# Fitting a minibinder to an ImmA/IrrE family metallo-endopeptidase

This site asks a binder to cover exposed nonpolar side chains while also accommodating the polar and charged groups around them. The target is an ImmA/IrrE family metallo-endopeptidase from Actinomycetaceae, whose strands present aliphatic and aromatic residues bordered by loops and helical segments. The binder is a helical protein of 83 residues. All structures and outcomes here are computed, and none has been checked by measurement.

Target sequence: MTDLELIAALEREGVHVVFLPYPKPGAYWHEQRLIIVDARLSPRWQRCTLAHEAVHAWFGHDGPCEPAREAWVDEHAAGLLISEAEYRLAERIHGSDVHGIADELDVTDWIVEAYRRRLANVA

Starting binder sequence: MLERLIALMEEFFGEPDRYKEVMAEIRAALPQAEAEVARLEASGDDSEETRDEIVMLKILIKAFKVMLKLPFSADQIRRPVRQ

The predicted pose of the binder on its target:
Amino acid sequence: MTDLELIAALEREGVHVVFLPYPKPGAYWHEQRLIIVDARLSPRWQRCTLAHEAVHAWFGHDGPCEPAREAWVDEHAAGLLISEAEYRLAERIHGSDVHGIADELDVTDWIVEAYRRRLANVA
Amino acid sequence: MLERLIALMEEFFGEPDRYKEVMAEIRAALPQAEAEVARLEASGDDSEETRDEIVMLKILIKAFKVMLKLPFSADQIRRPVRQ
């Protein structure tokens, strides 16, 4: 799913997405229905960050989250960004090389790691 | 102008108890920021530096216009969902 598709889906549901120089990769405010993504990040980091914040918005998270919930959010964001078919092909080419898989799939390392946890949880 | 908008953004998130004052300053700055974009676009300066400045100004203007319509409190600014 592309940034434009994610933004369009979020805005259809009343969630605002803005890009600006922010001291952290991103943030979500539930009452304001506002996602901020740091405008200075690479496009790859912005897309992954946007997916993370989108999960918070869609599940209605409010206030700071426990680490377990953040990990859960990462796993769901990875499912938005990576198809199983694409992942299997990248893993066949790169083996266990997280960096290689991430470059192949045009996502961050932490999204690949979250996707691998997602697969382990289902198995 | 770009430096001014960035500084206002940093103050908004860095001094949440002053958010109303900072929002008023942002509101006052927006027409000037839009005028600066128009000036730069009309300048004939096709350098990469000028193009990048125009892009960033437009990003910040759009972001501020959205944020000015949203009802924040200092506590909310301090405590986003993420982190």

Each mutant is made from, and compared with, the best design so far, called the working design. Substitutions always refer to the binder.

## 1. F72R

Binder F72 lies in a loop, with its ring against target W29, Q32 and L34. Replacing it with arginine is computed to be strongly unfavorable, and the working design stands. The mutant cannot be placed reliably on the target, so its contacts are unknown. A charged group probably suits this largely nonpolar patch poorly.

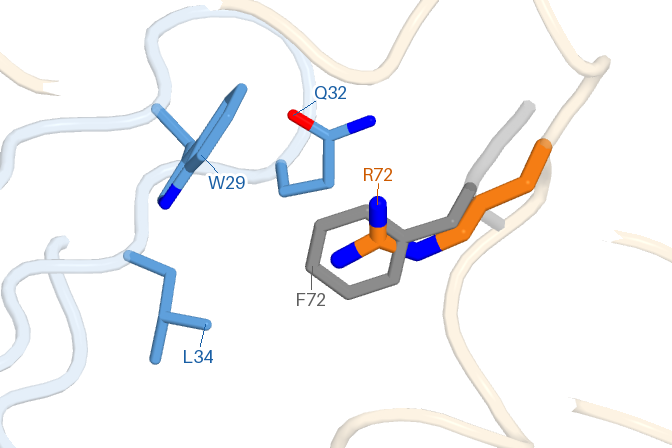
F72R beside target W29, Q32 and L34, with the old side chain gray, the new one orange and target residues blue, as in all close-ups. The close-ups each come from a single predicted structure, whose polar contacts are dashed; some don't hold up in repeat predictions, and the text doesn't count them.

## 2. F13L+V81S

In helix 1, binder F13 touches target Y22, W29 and I36. Binder V81, in helix 4, shares a backbone hydrogen bond with target Y28 and also contacts target H56, H61, D62 and G63. The modelled interaction gets weaker, so neither substitution is kept. L13 reaches target Y22, P23 and W29 but not I36, while S81 touches only target W29. Either loss of nonpolar contact could be responsible.

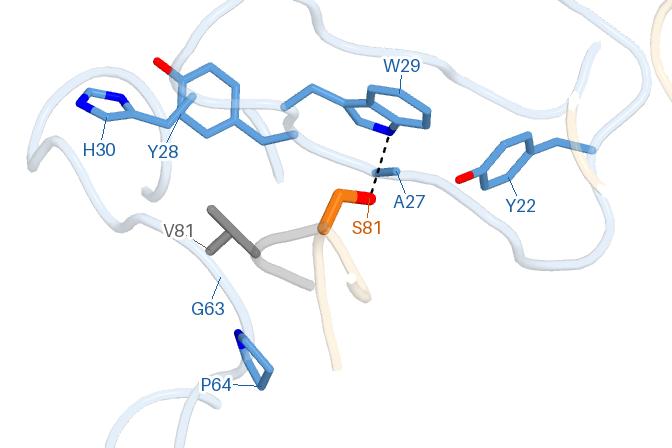
V81S with target residues including Y28, W29 and G63.

## 3. A63I

Binder A63, in helix 3, rests its methyl group against target V18 and L20. The isoleucine mutant is far inferior by the score and is set aside. No dependable bound arrangement emerges. A plausible inference is that the helix lies too close to the target strand to admit a branched side chain.

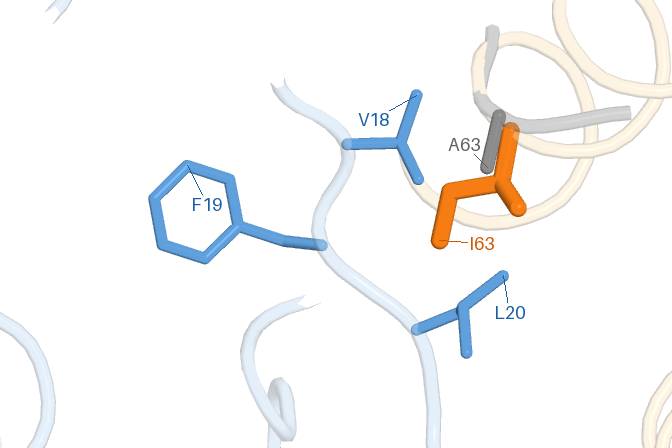
A63I laid onto the earlier design's pose, beside target V18, F19 and L20.

## 4. A63G

This substitution removes the same methyl group from beside target V18 and L20. The modelled interaction gets much stronger, and the mutant becomes the working design. Binder G63 only grazes those residues, but binder E10 gains a salt bridge with target R40, and binder F13 reaches target P23. Although glycine usually costs helix stability, here it may let the surrounding surfaces settle together.

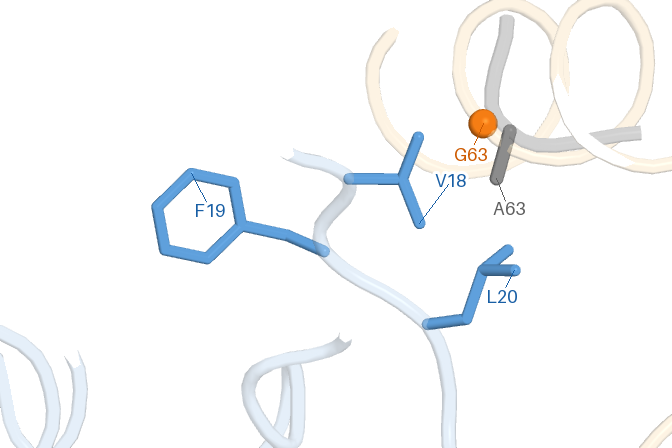
A63G facing target V18, F19 and L20.

## 5. E10H+F13Q

Both positions lie in binder helix 1, where E10 pairs with target R40 and F13 covers target Y22, P23, W29 and I36. The pair is computed to be highly unfavorable and is dropped. H10 makes no lasting contact, and Q13 retains only target Y22 and P23. The lost charge pair and the lost aromatic packing may both matter.

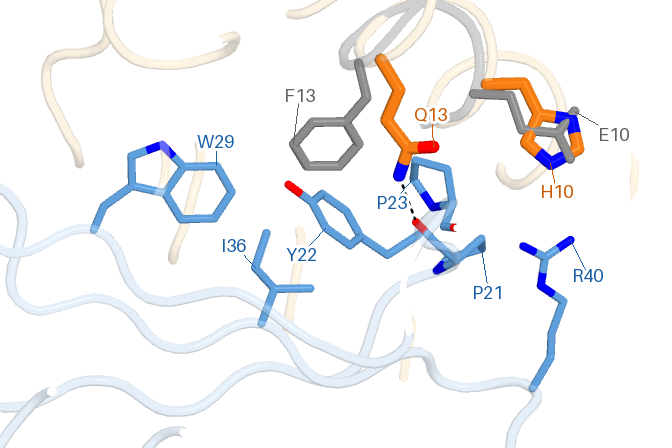
E10H+F13Q with target Y22, P23, W29, I36 and R40.

## 6. R79L

Binder R79, in helix 4, leans against target P64. With leucine, the modelled interaction is essentially unchanged, and the working design keeps arginine. L79 touches the same proline, suggesting that this contact does not need a positive charge.

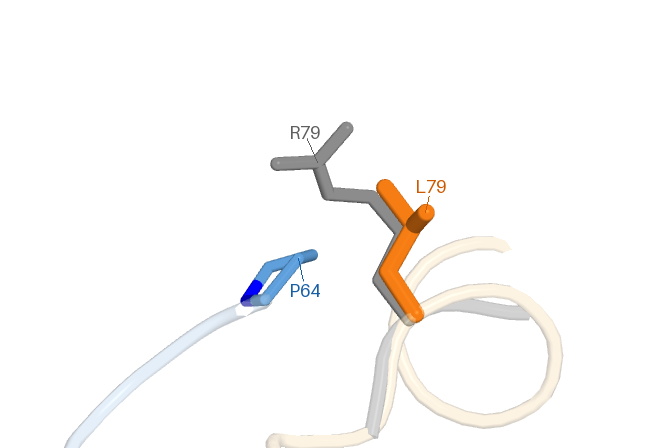
R79L next to target P64.

## 7. M9Y+R82K

Binder M9, in helix 1, contacts target L20 and P21. Binder R82, in helix 4, lies against target H52 and E53, forming a salt bridge with the latter. By the score, this mutant is far inferior, and it is not retained. Both new residues preserve their predecessors' contacts, but binder F13, F64 and L70 lose target P23, L20 and H16, respectively. The rigid tyrosine may prop the surfaces apart, although lysine could also contribute.

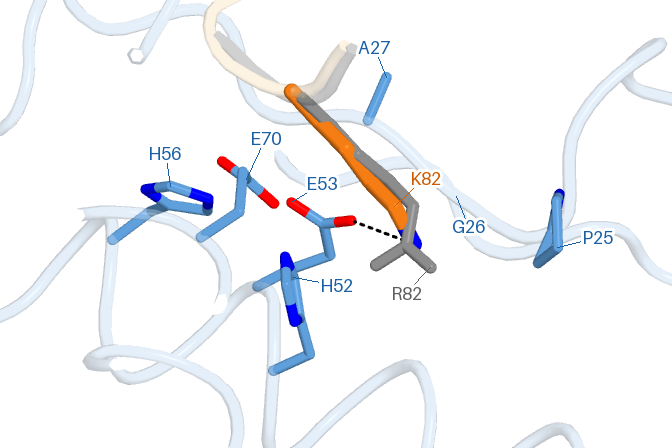
R82K among target residues including H52, E53 and H56.

## 8. R79A

Alanine removes most of the binder side chain that touches target P64. The substitution is computed to be about neutral, so R79 stays. A79 leaves the proline and merely brushes target W29, which suggests that the original contact contributes little.

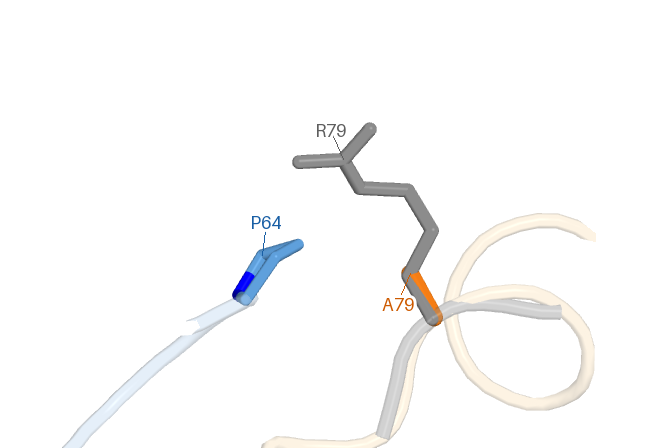
R79A next to target P64.

## 9. P80L+R82E

In binder helix 4, P80 touches target A27 and W29, while R82 contacts target H52 and pairs with target E53. Together the substitutions are computed to be favorable, and both enter the working design.

The binder shifts on the target. L80 rests on target W29, and binder V81 and E82 make backbone hydrogen bonds to target K24. Binder F13 gains target P21, and binder M67 gains target L34. In exchange, binder L60 and F72 lose target P21 and L34, respectively, and binder Q76 loses its backbone hydrogen bond to target W29. Removing proline's constraint and reversing a charge may let the chain end find a better position, but their effects cannot be separated.

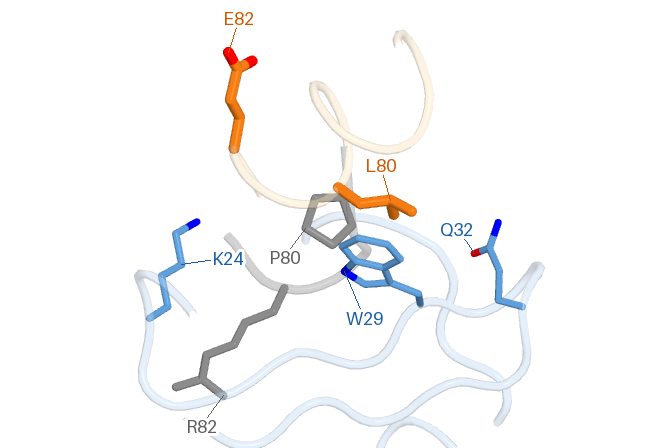
P80L+R82E near target K24, W29 and Q32, with the old binder laid onto the new pose.

## 10. E10D+G63N

Binder E10 forms the salt bridge with target R40, and binder G63 scarcely contacts target V18 and L20. The modelled interaction gets much weaker, leaving the working design as it was. D10 keeps the bridge. N63 touches target V18, F19 and L20 and hydrogen bonds to the F19 backbone, while binder L80 gains a backbone hydrogen bond to target Y22. However, binder I59 loses target F19, and binder V81 loses target W29. Crowding at binder position 63 would fit the earlier mutants, though the shorter aspartate may share the cost.

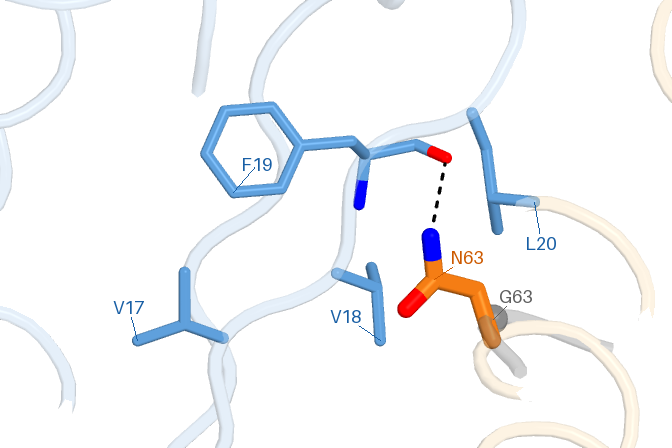
G63N against target V17, V18, F19 and L20.

## 11. M9G+I59T

Binder M9 lies on target L20 and P21, and binder I59, in helix 3, meets target F19. This mutant is superior by the score and becomes the working design. G9 makes only marginal contact with target P21, T59 still meets target F19, and binder L60 regains target P21. Less bulk at position 9 may allow a closer fit, consistent with the tyrosine mutant, but neither mutant isolates that position.

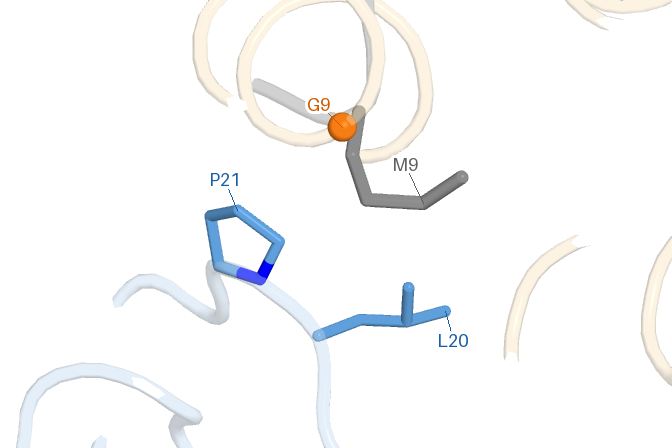
M9G beside target L20 and P21.

## 12. L60H+E82D

Binder L60, in helix 3, covers target L20 and P21, while binder E82 has a backbone hydrogen bond to target K24. The pair is computed to make little difference and is not adopted. Both sets of contacts persist. Histidine's ring can presumably supply similar packing, and a backbone bond need not depend on side-chain length.

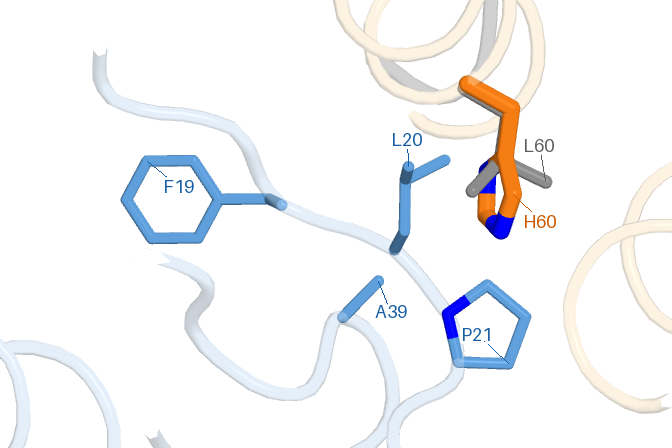
L60H with target F19, L20, P21 and A39.

## 13. I6M

Binder I6, in helix 1, touches target P21. Methionine leaves the modelled interaction about as strong as before, so isoleucine remains. M6 reaches target R40 as well as P21, and binder E10 gains contact with that proline while binder L60 loses it. These changes may offset one another.

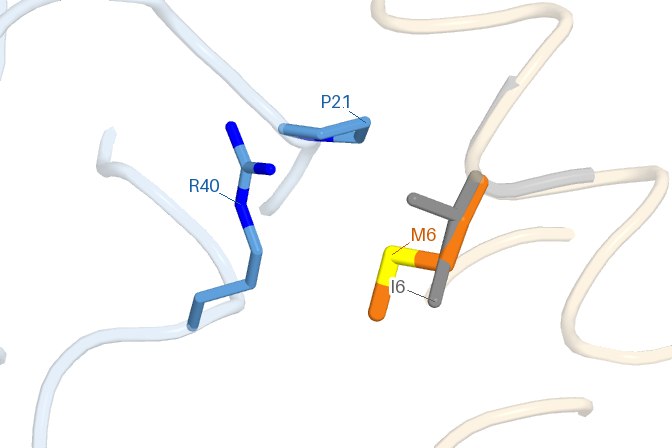
I6M near target P21 and R40.

## 14. M56L+T59L

In binder helix 3, M56 contacts target A39 and T59 contacts target F19. The mutant is roughly equivalent by the score and is not carried forward. Each leucine keeps the existing partner, but binder P71 and E82 lose their backbone hydrogen bonds to target Q32 and K24, respectively. The contacts do not explain why these losses carry no evident cost.

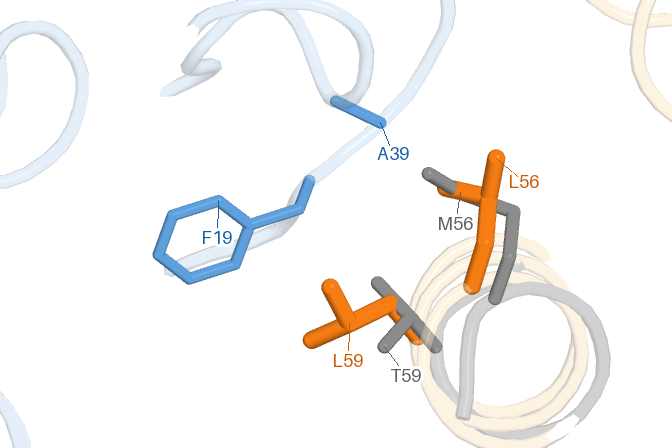
M56L+T59L beside target F19 and A39.

## 15. I6V

Valine shortens binder I6, which rests on target P21, by one carbon. The computed effect is negligible, and the working design is unchanged. V6 still touches the proline, so several nonpolar shapes seem to serve here.

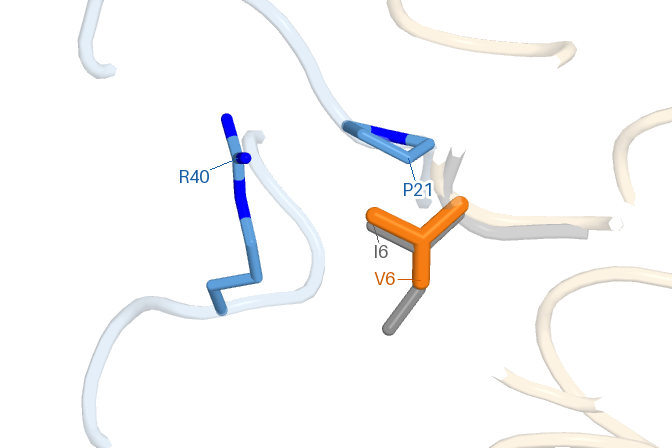
I6V near target P21 and R40.

## 16. Q83Y

The binder's terminal Q83 makes a backbone hydrogen bond to target K24 and touches target G63 and P64. With tyrosine, the modelled interaction stays about the same, and glutamine is retained. Y83 makes the same contacts, suggesting that an aromatic ring adds little at this end.

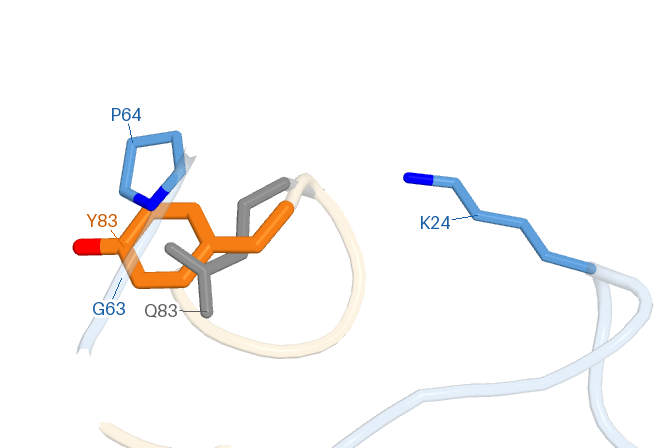
Q83Y with target K24, G63 and P64.

## What the target wants from a binder

The best design overall carries M9G+I59T+A63G+P80L+R82E. It is far superior to the start by the score, and its interface is predicted with confidence.

Final binder sequence: MLERLIALGEEFFGEPDRYKEVMAEIRAALPQAEAEVARLEASGDDSEETRDEIVMLKTLIKGFKVMLKLPFSADQIRRLVEQ

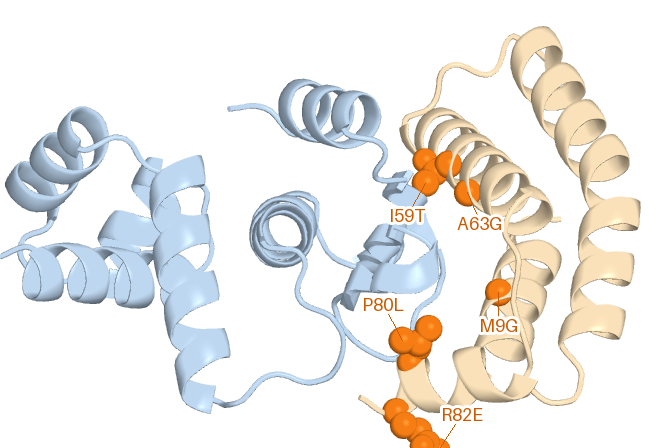
The whole final complex, with the target pale blue, the binder pale orange and side chains that differ from the start as orange spheres.

The predictions favor broad nonpolar coverage, with very little bulk where the binder passes target V18 and L20. Glycine at binder position 63 has the clearest support, since it is tested alone. Glycine at 9 and threonine at 59 are favored as a pair. Around them, binder L60, F64, V66, M67 and L70 cover the target strands, while aromatic binder F13 and F72 both meet target W29.

At the margins, the models favor an acidic binder residue at 10 facing target R40, although its effect is never isolated. They also favor binder L80 with E82, in an arrangement where binder residues 81 to 83 make backbone hydrogen bonds to target K24. Binder positions 6, 79 and 83 tolerate the alternatives tried, as do 56 and 60 within paired substitutions.

The predictions argue against a larger side chain at binder position 63 and arginine at 72 and, less certainly, against tyrosine at 9 or losing the ring at 13. They favor an added contact only when the rest of the interface can still fit around it.